The starting design was a 118-residue nanobody set against a glutaredoxin domain-containing protein from Finegoldia. All structures and binding effects described here were inferred by computation, and none was observed in an experiment.

Target sequence: MKLKLYMSEKCPDCVDAIEILKNAGIDYEEINITDSMKNLKEFFTYRDNRKEFESIVKDNKVGVPMITDGKKIVFFEKLEDLRVFDED

Starting nanobody: EVQLVESGGGLVQPGGSLTLSCAASGFTSNDIILAWYRQAPGKKRELVAGVNRGGNTGYMDSVKGRFTISRDNAKNSVYLQMNSLRAEDTAVYYCAALEVTPDLRLYWGQGTLVTVSS

The predicted pose of the binder on its target:
Amino acid sequence: MKLKLYMSEKCPDCVDAIEILKNAGIDYEEINITDSMKNLKEFFTYRDNRKEFESIVKDNKVGVPMITDGKKIVFFEKLEDLRVFDED
Amino acid sequence: EVQLVESGGGLVQPGGSLTLSCAASGFTSNDIILAWYRQAPGKKRELVAGVNRGGNTGYMDSVKGRFTISRDNAKNSVYLQMNSLRAEDTAVYYCAALEVTPDLRLYWGQGTLVTVSS
């Protein structure tokens, strides 16, 4: 299963997420949303269309770090959050 | 306080042109991504175009070749040149800004109405 992490290197929570994932040996692709308009457009497709973003949008937050397998999404805080992807 | 003020909306005939402007102020960082969203009656808000600090741009497919986003970094202003307008471009257009700081915040303007009608 290929995981994508939508992130910005300017975001401390994203820096923490990367450290957690790398220390656990998780295979994932980094998608930097602040350096590439292509990547930001991809991220905004999730942000604009997924109901999981409702509270984030209401609070005027961006919603990173976010991990997805293309079907499910999680706003990542800890390694246990990846269990959502095991429920396929 | 961050503020985004749109202007330039109006009524225009199909095939016509219009330029939208947005004045952005109150940011604590000069690393700002500026964008235009639009919302047509009864539809979801959708990203139209965006531009980062370095001038990298992105457009939704339906406006490529017709719309051009540009920015004036000295004034923190963003512009949307809309050419070859169609009825489906009728919407409220919103200026948006992503402030690239550790807190990452997305800000919105109040919107400006564009009506494309005969």

Residues are numbered sequentially along each chain, not by an antibody scheme. In the starting model, the binder's CDR3 laid V100 against target K10 and T34, P102 against P12, L104 against V62 and L106 against F44. Binder I33 in CDR1 rested on target T34, M37 and L40, while N56 in CDR2 met target M37. The framework took part too: binder Y37 touched target F44 and hydrogen-bonded to D48, and binder L47, Y59, D61 and K64 gathered around target K41. Each candidate was built on the best design so far, called the reference, and compared with it.

The first candidate carried N52Y in CDR2, where the asparagine only brushed target D35 and M37. It was predicted to bind worse. The tyrosine lay against target T34 and D35 and hydrogen-bonded to the backbone from T34 to S36, but binder N56 lost its hold on target M37 and binder I33 left target L40. Accommodating the ring probably cost more than its new contacts returned.

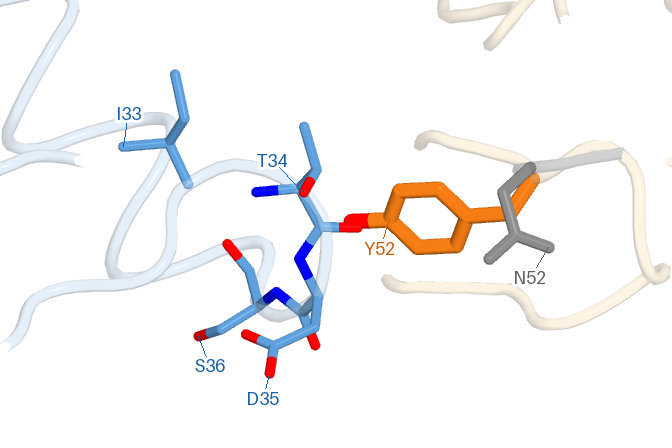
N52Y beside target I33, T34, D35 and S36, with the old binder laid onto the new pose, the old side chain gray, the new one orange and target residues blue. In every panel, a dashed line is a polar contact in that particular model; the text follows the consensus of the predictions, so the two can differ.

G50E put a glutamate in place of a CDR2 glycine that grazed target M37. The result was a large predicted loss. No reliable pose emerged, so there were no contacts to explain it, though a long, charged side chain may simply not have fitted.

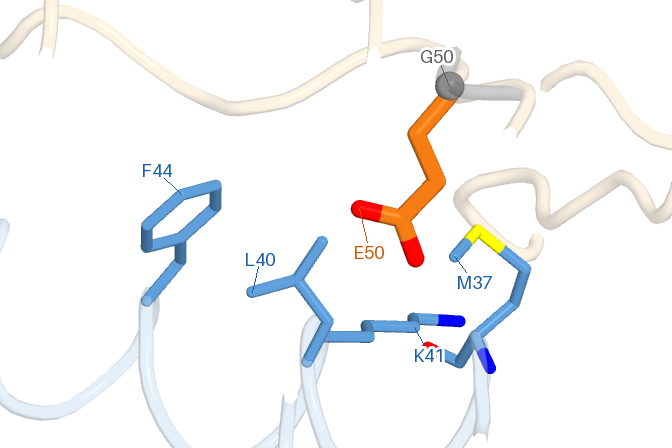
G50E with target M37, L40, K41 and F44.

N56Y replaced the CDR2 asparagine that leaned on target M37 and hydrogen-bonded to its backbone. This candidate was a poorer predicted binder. The tyrosine hardly reached M37 and made no such bond, which suggested that a small polar group served this spot better than a broad ring.

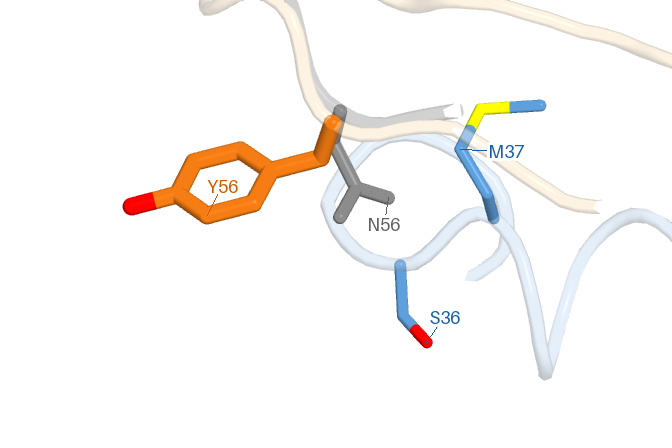
N56Y with target S36 and M37.

In CDR3, P102M exchanged the proline resting on target P12 for methionine. Predicted binding was essentially unchanged, and the starting design remained the reference. Methionine rested on P12 as well, so one nonpolar contact had apparently stood in for another.

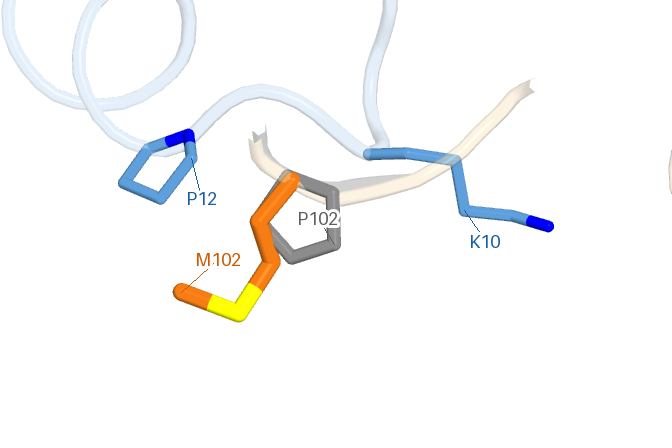
P102M near target K10 and P12.

The next candidate paired T101S with L104M in CDR3. The threonine had only skimmed target K10, and the leucine had sat against target V62. The pair was favored by the calculation and became the reference. S101 stayed marginal, whereas M104 touched target S8, C11, V62 and V64, and its backbone hydrogen-bonded to that of V62. The longer, more flexible methionine plausibly fitted this largely nonpolar patch better, although neither substitution was tested alone.

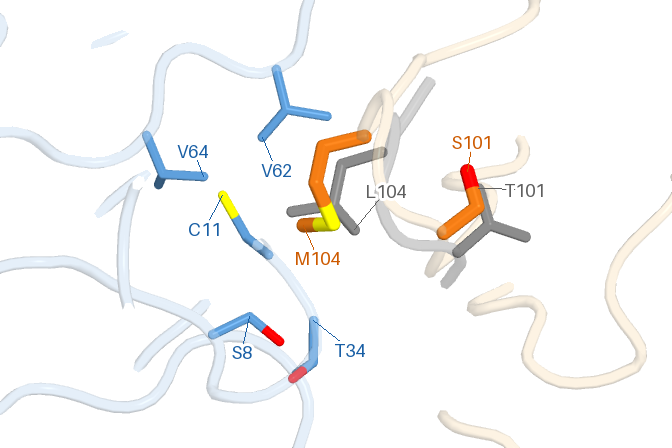
L104M and T101S with target S8, C11, T34, V62 and V64.

N56S and T57I came together in CDR2, changing the asparagine bonded to the backbone of target M37 and a threonine that scarcely met that residue. The computed effect was about neutral, and the pair was not kept. Serine gave up the packing against M37 but preserved the hydrogen bond, while isoleucine stayed peripheral. Set beside N56Y, this hinted that the bond was what counted at position 56.

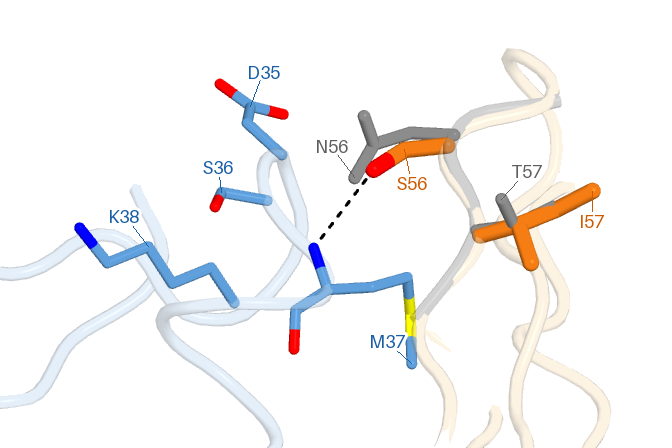
N56S and T57I with target D35, S36, M37 and K38.

T57I was then tried alone, again replacing the threonine at the fringe of target M37. It made no appreciable difference to predicted binding, and the reference stood. Isoleucine made equally faint contact, suggesting that the previous pair had not concealed a gain offset by a loss.

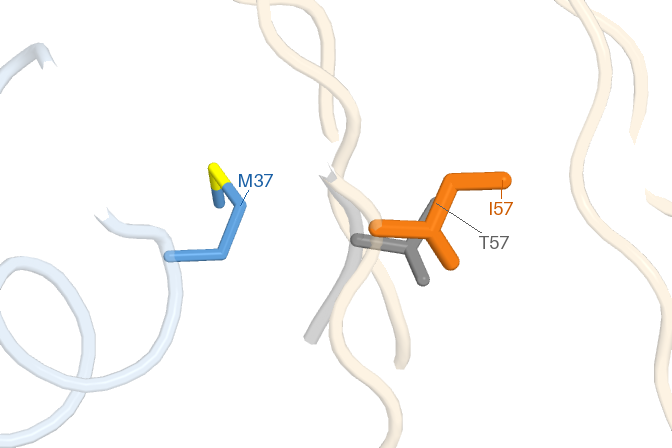
T57I next to target M37.

V51M in CDR2 was combined with S101D in CDR3. The old residues had made only glancing contact, with target M37 and K10 respectively. The combination was computed to be unfavorable. M51 still barely met M37, and D101 had no stable partner on the target despite being opposite in charge to K10. The contacts did not explain the loss or show which substitution caused it.

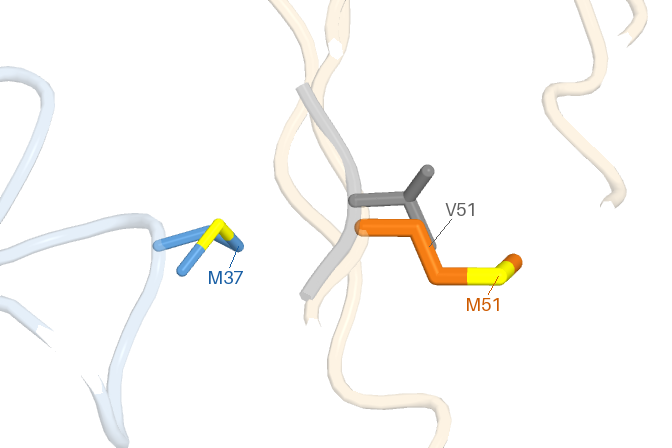
V51M next to target M37.

N56L swapped the asparagine bonded to the backbone of target M37 for a nonpolar residue of similar size. The candidate was predicted to bind worse. Leucine only grazed M37, and the backbone of binder Y59 lost its hydrogen bond to target K41. The likely rule at position 56 was now clearer: serine kept the bond to M37 and was tolerated, while tyrosine and leucine lost it and were not.

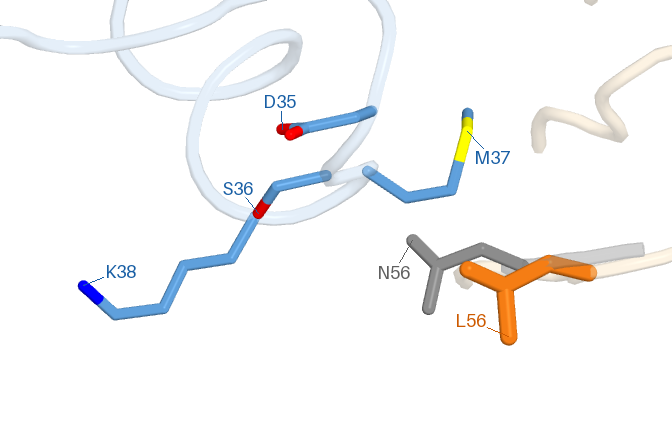
N56L with target D35, S36, M37 and K38.

M104L and R105Y altered neighbors in CDR3. The methionine had touched target S8, C11, V62 and V64, and the arginine had lain against target N60 and hydrogen-bonded to the backbone of D59. The calculation strongly disfavored the pair. Leucine retained C11, V62 and the backbone bond to V62, but no longer reached S8 or V64. Tyrosine touched target N60 and K61 without bonding to D59, and binder P102 came off target P12. The loop seemed to have loosened in several places, and either substitution could have contributed.

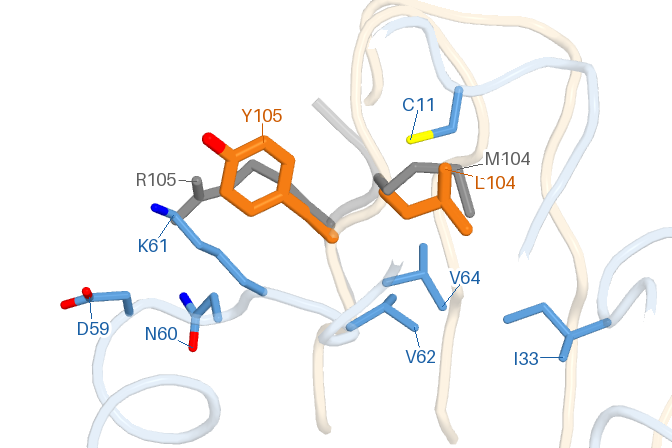
M104L and R105Y with target C11, I33, D59, N60, K61, V62 and V64.

G50D placed an aspartate at the CDR2 glycine that lightly touched target M37. This was a far poorer predicted binder. The aspartate pressed against M37, while binder I33 lost its contact with that methionine and binder N56 lost its bond to the backbone there. An acid is a poor partner for a nonpolar side chain, and the added volume probably displaced its neighbors.

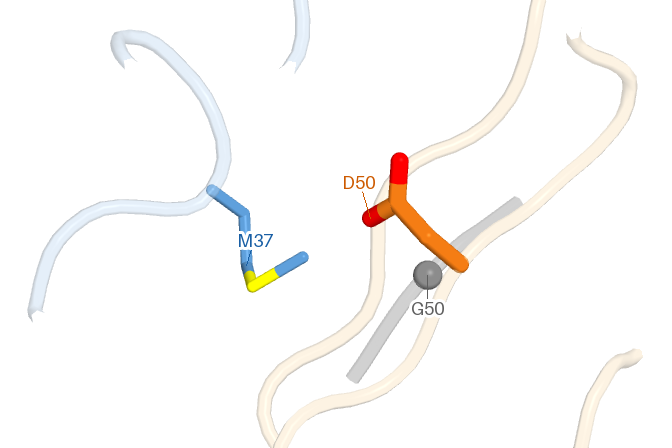
G50D next to target M37.

G58P changed another CDR2 glycine on the edge of target M37. The outcome was a predicted loss. Proline made contact with target M37 and K41, but the bond from binder N56 to M37 disappeared, as did the salt bridge from binder D61 to K41. Its rigid ring may have bent the backbone enough to pull both out of line.

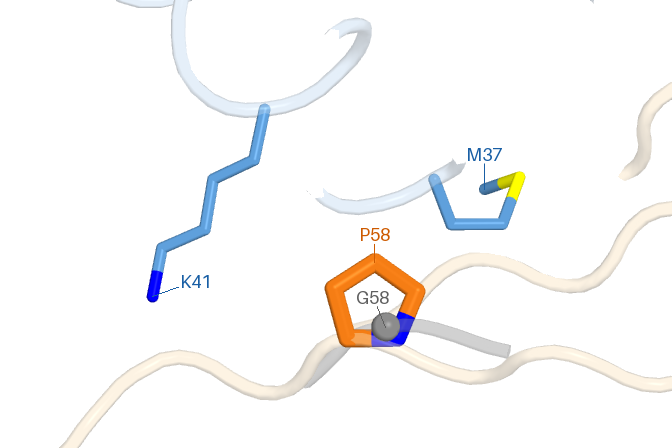
G58P with target M37 and K41.

G58D gave the same glycine, with its faint contact to target M37, an acidic side chain. This candidate was predicted to bind better and became the reference, with T101S and L104M carried along. The aspartate lay against target M37, K38 and K41 and formed a salt bridge with K41, while binder L98 gained contact with target L40. A negative charge probably suited these helical lysines, and it came without the backbone constraint of proline.

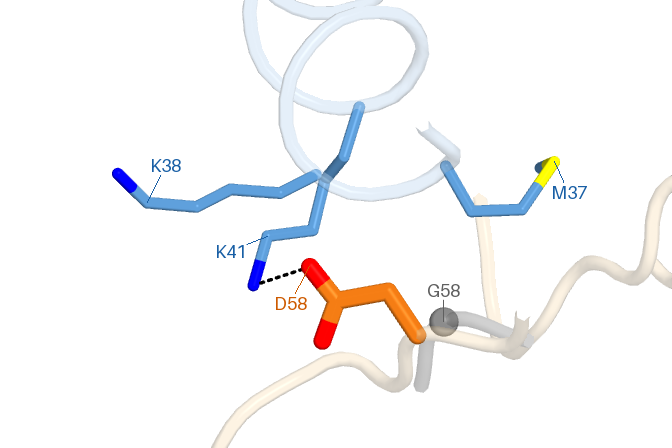
G58D with target M37, K38 and K41.

G50W and T57Y brought aromatic rings to CDR2 positions that had both just brushed target M37. Together they were computed to be highly unfavorable. Tryptophan spread across target T34 to M37, and tyrosine found no lasting contact. Binder K44 and L47 picked up target N49 and M37 respectively, but binder I33 lost target M37 and L40, and binder Y37 lost its hydrogen bond to target D48. The nanobody appeared to have shifted. T57Y could have played a part, but crowding at position 50 would also fit the glutamate and aspartate results.

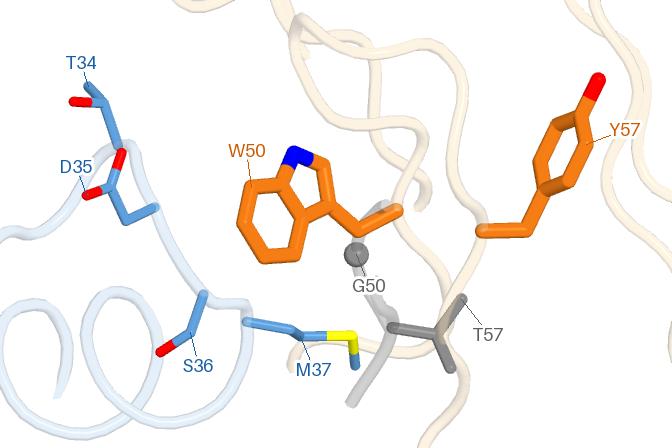
G50W and T57Y with target T34, D35, S36 and M37.

L98V shortened a CDR3 leucine that touched target L40 and V62. It gave a predicted gain and was taken into the reference. Valine kept V62 and let go of L40, so the contacts offered no clear explanation. A compact, beta-branched residue may have sat more easily at the base of the loop.

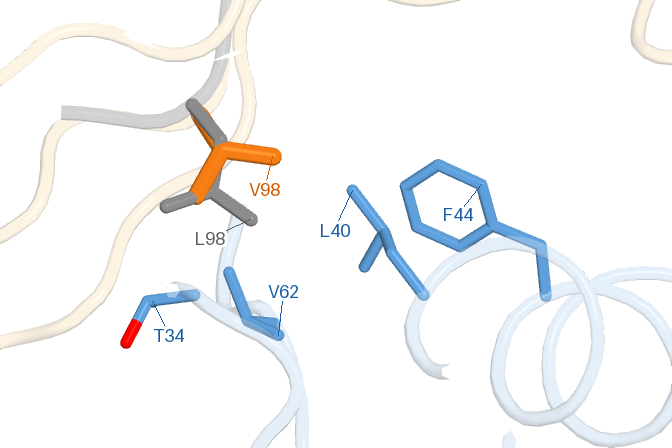
L98V with target T34, L40, F44 and V62.

L106K introduced a positive charge into CDR3. In the reference, this leucine rested on target R47 and shared a backbone hydrogen bond with target N60. The candidate was predicted to bind far worse. Lysine kept the backbone bond and touched target F44 and R47, but its charge lay close to that of R47. Binder Y37 lost its hold on target D48, and binder L47 left target F44. Repulsion from the arginine probably unsettled the adjoining framework contacts.

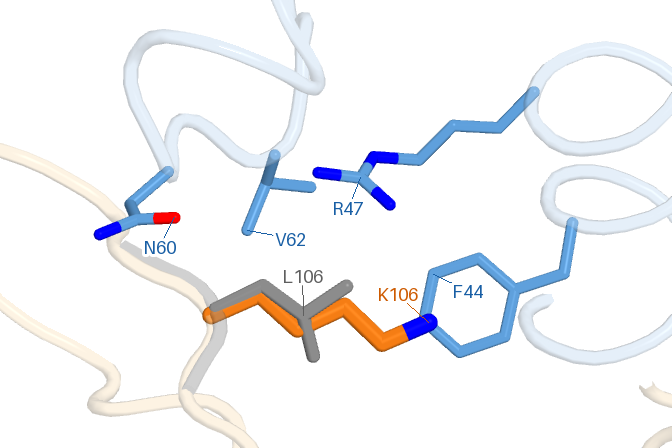
L106K with target F44, R47, N60 and V62.

The best design overall carried G58D, L98V, T101S and L104M. It was predicted to bind far better than the starting nanobody, and its interface was modelled with confidence.

Final nanobody: EVQLVESGGGLVQPGGSLTLSCAASGFTSNDIILAWYRQAPGKKRELVAGVNRGGNTDYMDSVKGRFTISRDNAKNSVYLQMNSLRAEDTAVYYCAAVEVSPDMRLYWGQGTLVTVSS

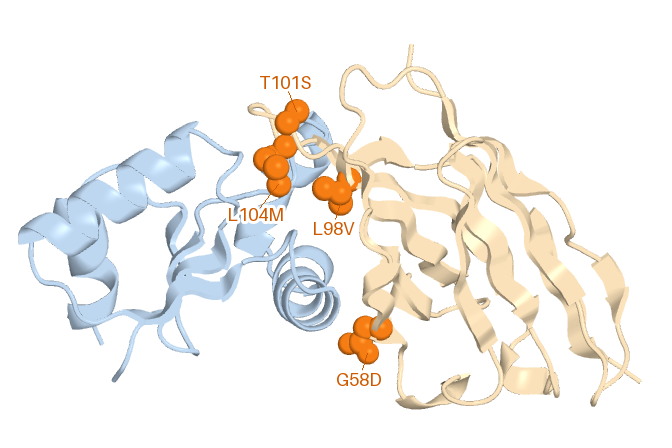
The whole final complex, with the target pale blue, the binder pale orange and the side chains from G58D, L98V, T101S and L104M as orange spheres.

For this target, the predictions favor a binder that holds both the helix from M37 to D48 and the patch around V62. Along the helix, they favor an aspartate at binder position 58 to pair with target K41, and a small polar residue at 56, asparagine or serine, to bond to the backbone of target M37. Binder N52 adds hydrogen bonds to the backbone of target T34 and D35 in the final model. Binder I33, Y37 and L47 supply nonpolar packing, with Y37 also bonding to target D48. These were never varied, but their contacts often broke in poorer predicted binders.

In CDR3, the predictions favor a compact valine at 98 and a flexible methionine at 104 reaching target S8, C11, V62 and V64. They also favor keeping R105 for its bond to target D59 and an uncharged leucine at 106 beside target R47, though the evidence for 104 and 105 comes only from paired substitutions. Binder positions 57 and 102 have some latitude, accepting isoleucine and methionine respectively. The calculations argue against acidic or bulky replacements for the glycine at 50, tyrosine at 52, tyrosine or leucine at 56, proline at 58 and a positive charge at 106. More broadly, they disfavor new contacts that come at the expense of those already surrounding target M37.